# A minibinder at the surface of the ASH1L methyltransferase

The starting design was a 64-residue minibinder that rested one helix and parts of two strands against histone-lysine N-methyltransferase ash1l from Phytophthora oleae. All structures and binding outcomes described here came from computation rather than laboratory testing.

Target sequence: MQLKPNDAPKKPVLWPSDVVEICGQRNLDGIKFADTGRLGKCTCEGECYAFECMNSLSDTYCVKANCALGGQCGNSTRTFEYLRLFKTVHTGIGVFTTRSIDCGLNIAECCGELEPYEGVNGANEGRVPLKQTTGYSLLLSTRAVRRKDNFVYIEPFKYGNIGRYVNHACEPNCELREVRYRTQVRVVILTLRAIEANEEITVRYAGQLWFSCMCATCIA

Starting binder sequence: MKLTLEEVKKEFELNDDHFEFVKEYFEYYKKKNPDVEFESEDGRLFITGPLEGERIRIPVARKK

Here is the predicted structure of the unmutated complex.
Amino acid sequence: MQLKPNDAPKKPVLWPSDVVEICGQRNLDGIKFADTGRLGKCTCEGECYAFECMNSLSDTYCVKANCALGGQCGNSTRTFEYLRLFKTVHTGIGVFTTRSIDCGLNIAECCGELEPYEGVNGANEGRVPLKQTTGYSLLLSTRAVRRKDNFVYIEPFKYGNIGRYVNHACEPNCELREVRYRTQVRVVILTLRAIEANEEITVRYAGQLWFSCMCATCIA
Amino acid sequence: MKLTLEEVKKEFELNDDHFEFVKEYFEYYKKKNPDVEFESEDGRLFITGPLEGERIRIPVARKK
Repeated sequence: MQLKPNDAPKKPVLWPSDVVEICGQRNLDGIKFADTGRLGKCTCEGECYAFECMNSLSDTYCVKANCALGGQCGNSTRTFEYLRLFKTVHTGIGVFTTRSIDCGLNIAECCGELEPYEGVNGANEGRVPLKQTTGYSLLLSTRAVRRKDNFVYIEPFKYGNIGRYVNHACEPNCELREVRYRTQVRVVILTLRAIEANEEITVRYAGQLWFSCMCATCIA
Repeated sequence: MKLTLEEVKKEFELNDDHFEFVKEYFEYYKKKNPDVEFESEDGRLFITGPLEGERIRIPVARKK
């Protein structure tokens, strides 16, 4: 009998002991980003959806100061409370939701250590970051200010949050979005469609995969 | 390359509220630095220019 990824049993797991759980970016190197100002205030009613919230359309996350809903909304950086860790046979630990989720909501931040790297010369005289990702690191598109090593990664290897366990799929139900407010730059996980209860949360990893993809699309 | 506010409203199909949002951002940064401009890439609209010694790109709209 041939096992399929969607038929594999899921078993809930506790937070793994080899990762220190954090609630925001760990910034020991004092990385700073340019201050984008206190511009924009959304006028959303009920919820801040990515396709209509003015803050979301400008890659600005909602906080109390810029949000009609006081920052308690789908365009904040808070974690959706019904996300859980599960273990599957094909992908190891993954993230699943126990409740349905609308399209267009931020459901978690991707937290880790902010690590600065120097750019090196690359093709076409552009600069490319020195560090190459190994599947967990996230390269920010925003550069740090007032430093030579101004490429910045979020590295969730030792310090991270639930976002580090979100697996890759070739046709994911979420995407990673770099968002900002004032001097803060963050990466959130945004739903691309409605997600059903007990569905795995997935994103598309950037770059070339270093492992064979076992998502439902690739196995099918 | 040098899109006007009127051109961006049409190209990105901004309703009046979104247009005023984009205008507020653009005028704020344009006042700080006259080299600030709109740039369009891959269906997204950015305000670009110098800020604190780096060239920044502030997204303000995307095509539907």

The binder's second helix lay across the target's A34–K41 loop and a nearby target helix bearing M54, L57 and S58. The binder's strands reached the same loop, as well as target D59 and V145. All substitutions were made in the binder, and each variant was built on the running best, initially the starting design.

## The helix face and neighboring strands

Carrying H18Y and R57S, the binder was predicted to interact more weakly than the running best. Binder H18 had packed against target M54 and L57, whereas binder R57 had no lasting contact. The larger tyrosine may have fitted poorly, but the variant could not be placed reliably, so its new contacts were unknown.

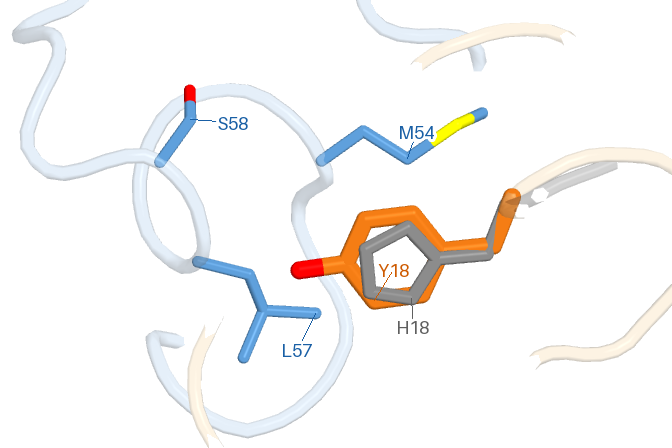
H18Y beside target M54, L57 and S58, with the old side chain gray, the new one orange and target residues blue. Dashes in these pictures mark polar contacts in a single prediction; some don't hold up in repeat predictions, and the text doesn't count them.

With L51R and I58F, the complex was expected to be much less stable. Binder L51 and I58 had rested on target A34 and T36. A charge and a bulky ring may have been hard to accommodate beside these small residues, although no dependable arrangement emerged to show it.

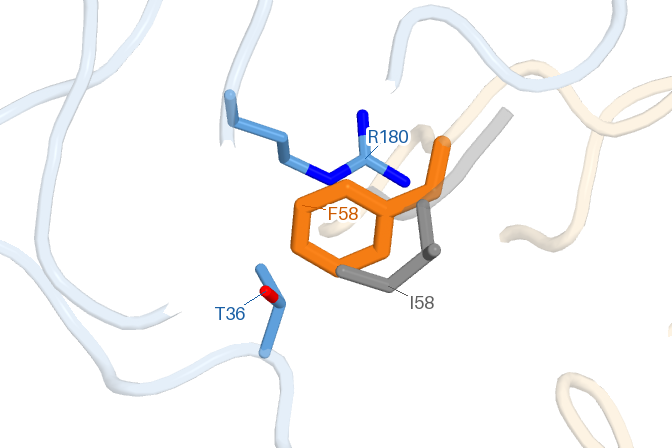
I58F with target T36 and R180.

Computationally, the binder carrying Y29S and R44Q bound less favorably than the running best. Binder Y29 had packed on target T36 and L39 and hydrogen-bonded to the T36 backbone, while binder R44 formed a salt bridge with target D59. Serine lacks tyrosine's reach and glutamine lacks arginine's charge, so either could explain the decline.

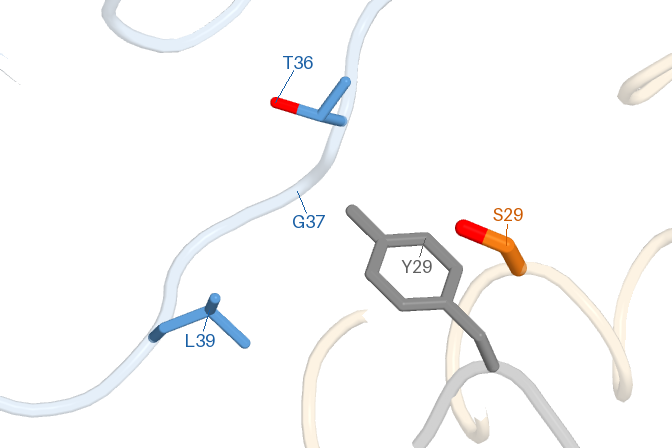
Y29S near target T36, G37 and L39.

The F21L and E52K variant was predicted to bind more weakly. The ring of binder F21 had covered target G40, M54 and S58, and binder E52 had touched target A34 and hydrogen-bonded to the D35 backbone. Losing the ring or reversing the charge could have unsettled the binder, whose position became uncertain.

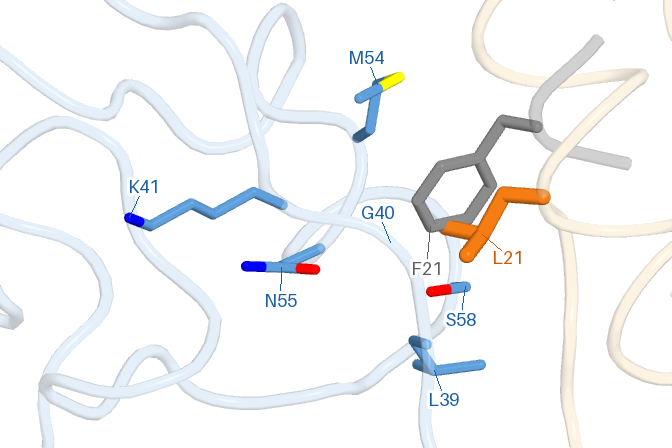
F21L among target L39, G40, K41, M54, N55 and S58.

For N15G with Y25I, predicted affinity went down. Binder N15 had only grazed target M54, but binder Y25 had packed on target L39. Isoleucine offers less flat surface than a ring, and glycine loosens a backbone; with no clear placement, these possibilities could not be separated.

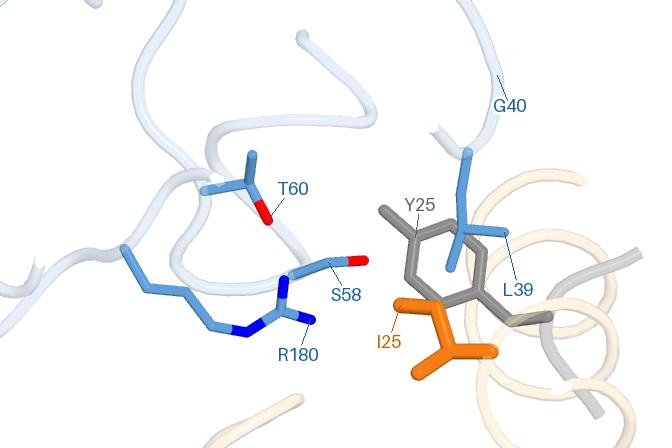
Y25I with target L39, G40, S58, T60 and R180.

The computed outlook for F21M with A61L was strongly negative. Flexible methionine may have been a poor replacement for the rigid ring over target G40, M54 and S58. Leucine also added bulk where binder A61 had just brushed target L57, and the resulting interface was unresolved.

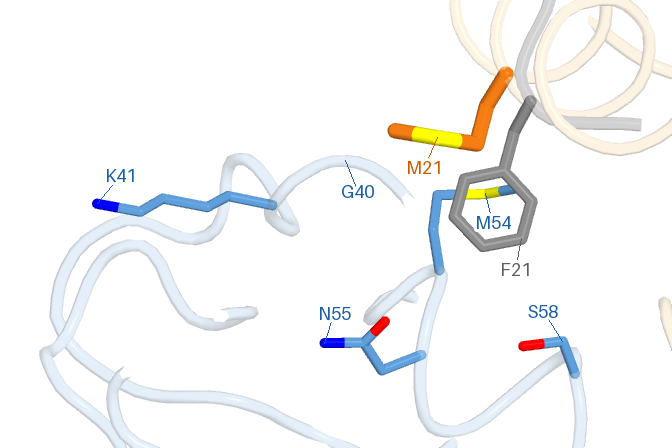
F21M near target G40, K41, M54, N55 and S58.

Carrying Y25K and E54N, the binder formed a far weaker predicted interaction than the running best. Lysine put a charge in place of the ring on hydrophobic target L39, while asparagine shortened the binder side chain that had touched target V145. Neither seemed well matched to a nonpolar partner.

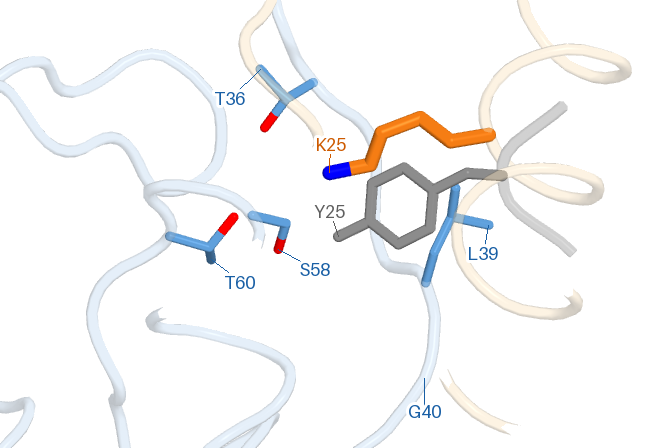
Y25K beside target T36, L39, G40, S58 and T60.

Once the binder acquired F21Y and E52K, the modelled complex was much less stable and had no well-defined geometry. Tyrosine kept the ring that had faced target M54 and added a hydroxyl. Lysine again replaced the glutamate bonded to the target D35 backbone, making it a suspect, though not a proven cause.

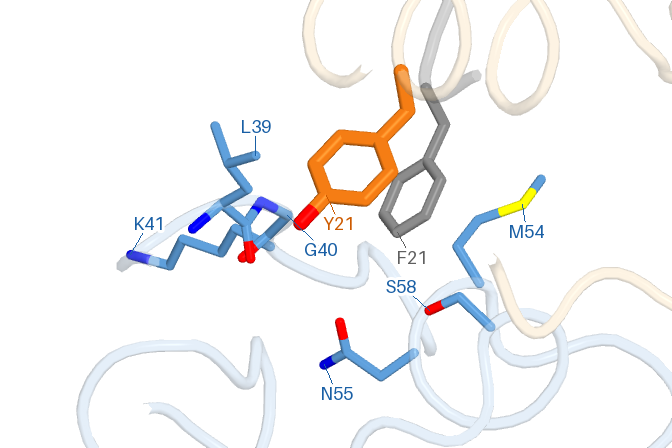
F21Y laid onto the earlier design's pose, with target L39, G40, K41, M54, N55 and S58.

In the calculations, the binder with F21I and E24Q bound far less favorably. Isoleucine, like leucine and methionine, removed the aromatic surface at binder position 21, which suggested that hydrophobicity alone was insufficient there. However, glutamine also neutralized binder E24, which had packed on target L39.

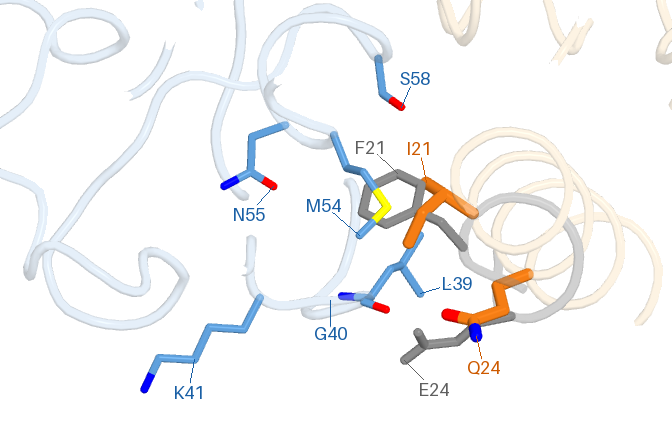
F21I and E24Q with target L39, G40, K41, M54, N55 and S58.

## The rim of the interface

The D17Y and L51V variant was expected to bind much more weakly than the running best. Binder D17 had made only glancing contact with target M54, and binder L51 had packed on target A34. Tyrosine might have crowded the first site or valine fallen short of the second, but no trustworthy structure settled the question.

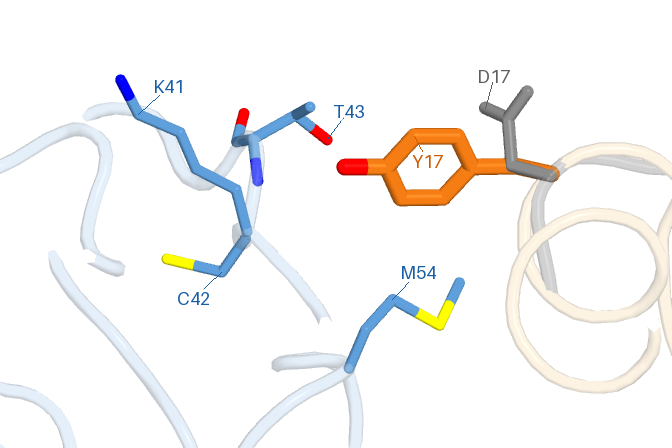
D17Y overlaid on the earlier design's pose, near target K41, C42, T43 and M54.

For Y29F with A61S, predicted affinity dropped sharply. Phenylalanine lacks the hydroxyl with which binder Y29 presumably bonded to the target T36 backbone. Together with the Y29S variant, this suggested that the bond mattered, although the serine introduced near target L57 could also have contributed.

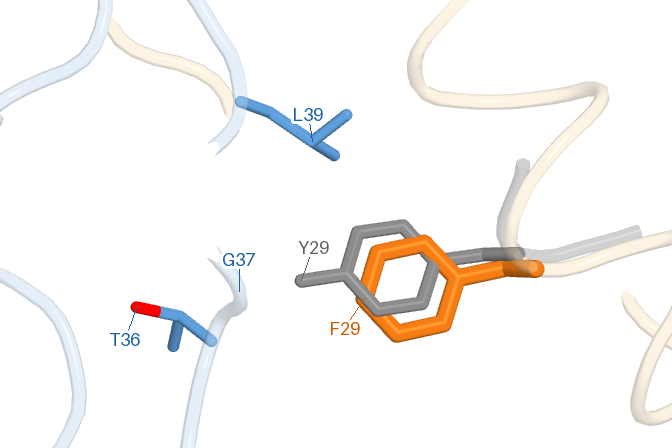
Y29F superposed on the earlier design's pose, with target T36, G37 and L39.

The predicted outlook for L51R with E54Q was decidedly unfavorable. Arginine again displaced the leucine on target A34, while glutamine kept a polar group beside target V145. The binding mode was uncertain, but every replacement of binder L51 so far had accompanied a large decline.

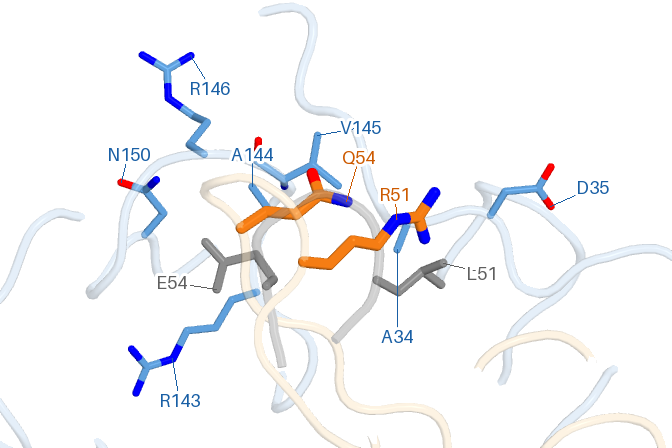
E54Q and L51R with target A34, D35, R143, A144, V145, R146 and N150.

Carrying D17V and E54Q, the binder interacted more weakly in the prediction. Both substitutions removed negative charges, one at the fringe of target M54 and one against target V145. Valine is also a relatively poor helix former, but the contacts offered no clear explanation.

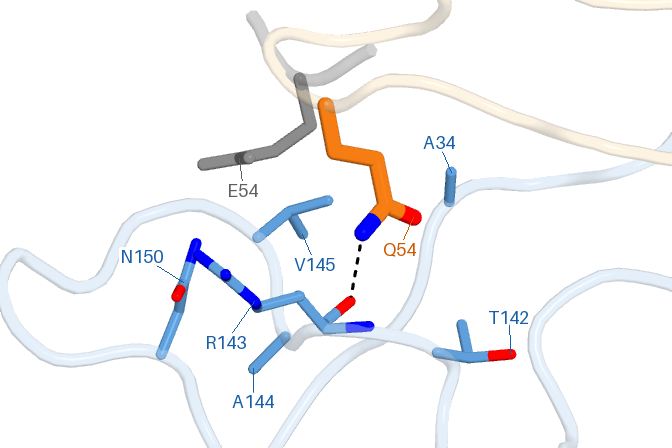
E54Q near target A34, T142, R143, A144, V145 and N150.

With E54M and R62A, the complex was computed to be far less stable. This was not obvious from the earlier contacts: methionine offered target V145 a nonpolar partner, and alanine removed a positive charge near target R177. The variant found no convincing position, leaving the loss unexplained.

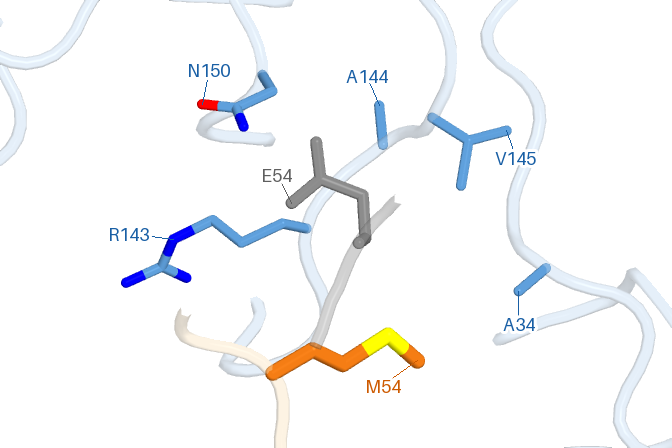
E54M laid onto the earlier design's pose, with target A34, R143, A144, V145 and N150.

Computationally, the binder carrying F26Y and E54V bound far more favorably and became the running best. Binder position 26 had no steady target contact before or after. Binder V54 packed on target R143 as well as V145, and binder L51 gained contact with target T36.

Valine is compact, nonpolar and well suited to a strand, which could explain why this variant fared better than those with asparagine, glutamine or methionine there. An indirect contribution from F26Y remained possible, and both substitutions were carried forward.

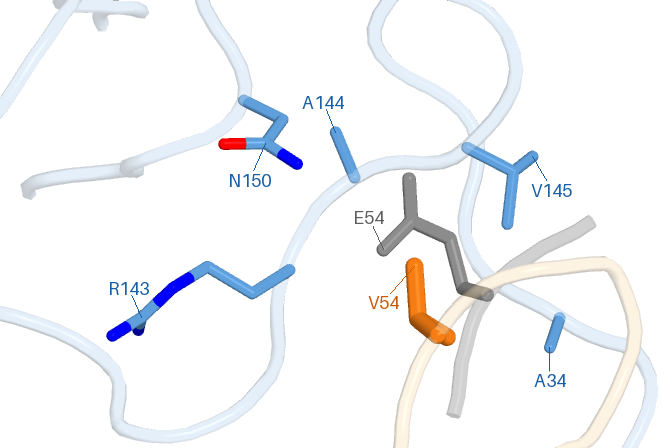
E54V beside target A34, R143, A144, V145 and N150.

## The aromatic core and its flanks

The variant adding D17N, F21Y and Y25F was predicted to bind more strongly, and all three substitutions entered the running best. In the preceding design, binder F21 had packed on target M54 and S58. Y21 also reached target G40 and N55, and hydrogen-bonded to N55, S58 and the M54 backbone. Binder F25 kept target L39 while exchanging S58 for G40, and binder N17 newly skimmed target M54.

The hydrogen bonds offered a plausible explanation, though no substitution was isolated. F21Y had earlier fared badly alongside E52K, so its value may have depended on the surrounding residues.

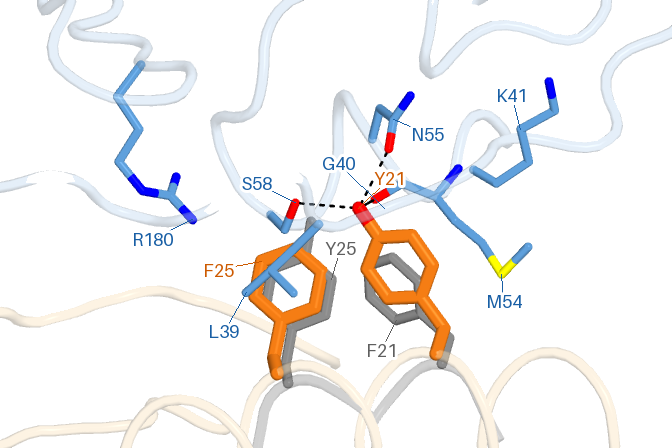
F21Y and Y25F with target L39, G40, K41, M54, N55, S58 and R180.

For Y28W with P59E, predicted affinity fell steeply, and neither substitution was kept. Binder Y28 had packed on target G37 and L39, and binder P59 on target S58 and D59. Tryptophan may have been too large, or glutamate repelled by target D59; the new arrangement was too uncertain to tell.

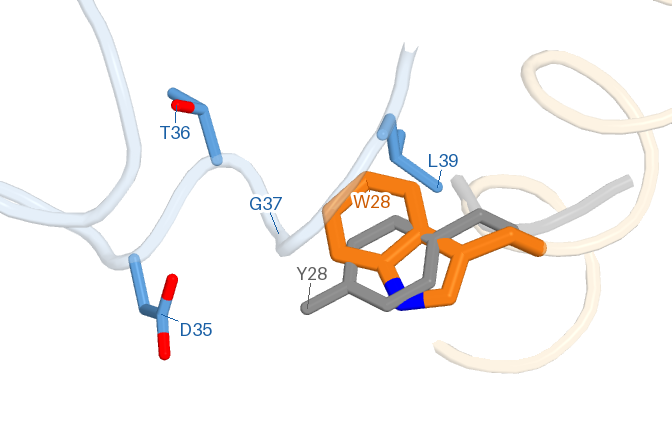
Y28W overlaid on the earlier design's pose, with target D35, T36, G37 and L39.

## The interface as a whole

The best design overall carried D17N, F21Y, Y25F, F26Y and E54V. It had a confidently modelled interface and was predicted to bind far better than the starting design.

Final binder sequence: MKLTLEEVKKEFELNDNHFEYVKEFYEYYKKKNPDVEFESEDGRLFITGPLEGVRIRIPVARKK

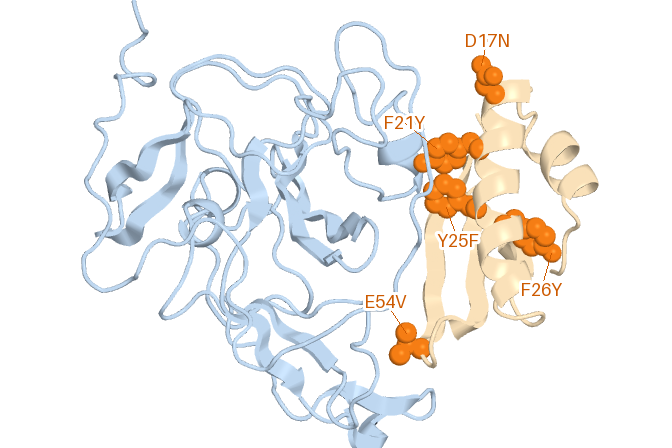
The final complex, with the target pale blue, the binder pale orange and side chains that differ from the start shown as orange spheres.

The predictions favored a row of aromatic side chains on the binder's helix. Binder Y21 combined packing with hydrogen bonds to the target's M54–S58 segment, with H18 alongside on target M54. Binder F25, Y28 and Y29, joined by E24, gathered around target L39, and Y29 also bonded to the target T36 backbone.

On the binder's strands, they favored modest nonpolar residues: L51 against target A34 and T36, V54 against target V145, I58 against target R180, and P59 against target S58 and D59. Binder E52 supplied an acidic group, bonding to the target D35 backbone and forming a salt bridge with target R146 in the final model.

The predictions argued against losing the rings at binder positions 21 and 25 or the hydroxyl at 29, adding positive charge at 51 or 52, enlarging 28 or 58, and placing an acid at 59. Because every variant combined substitutions, these preferences remained inferences about individual positions.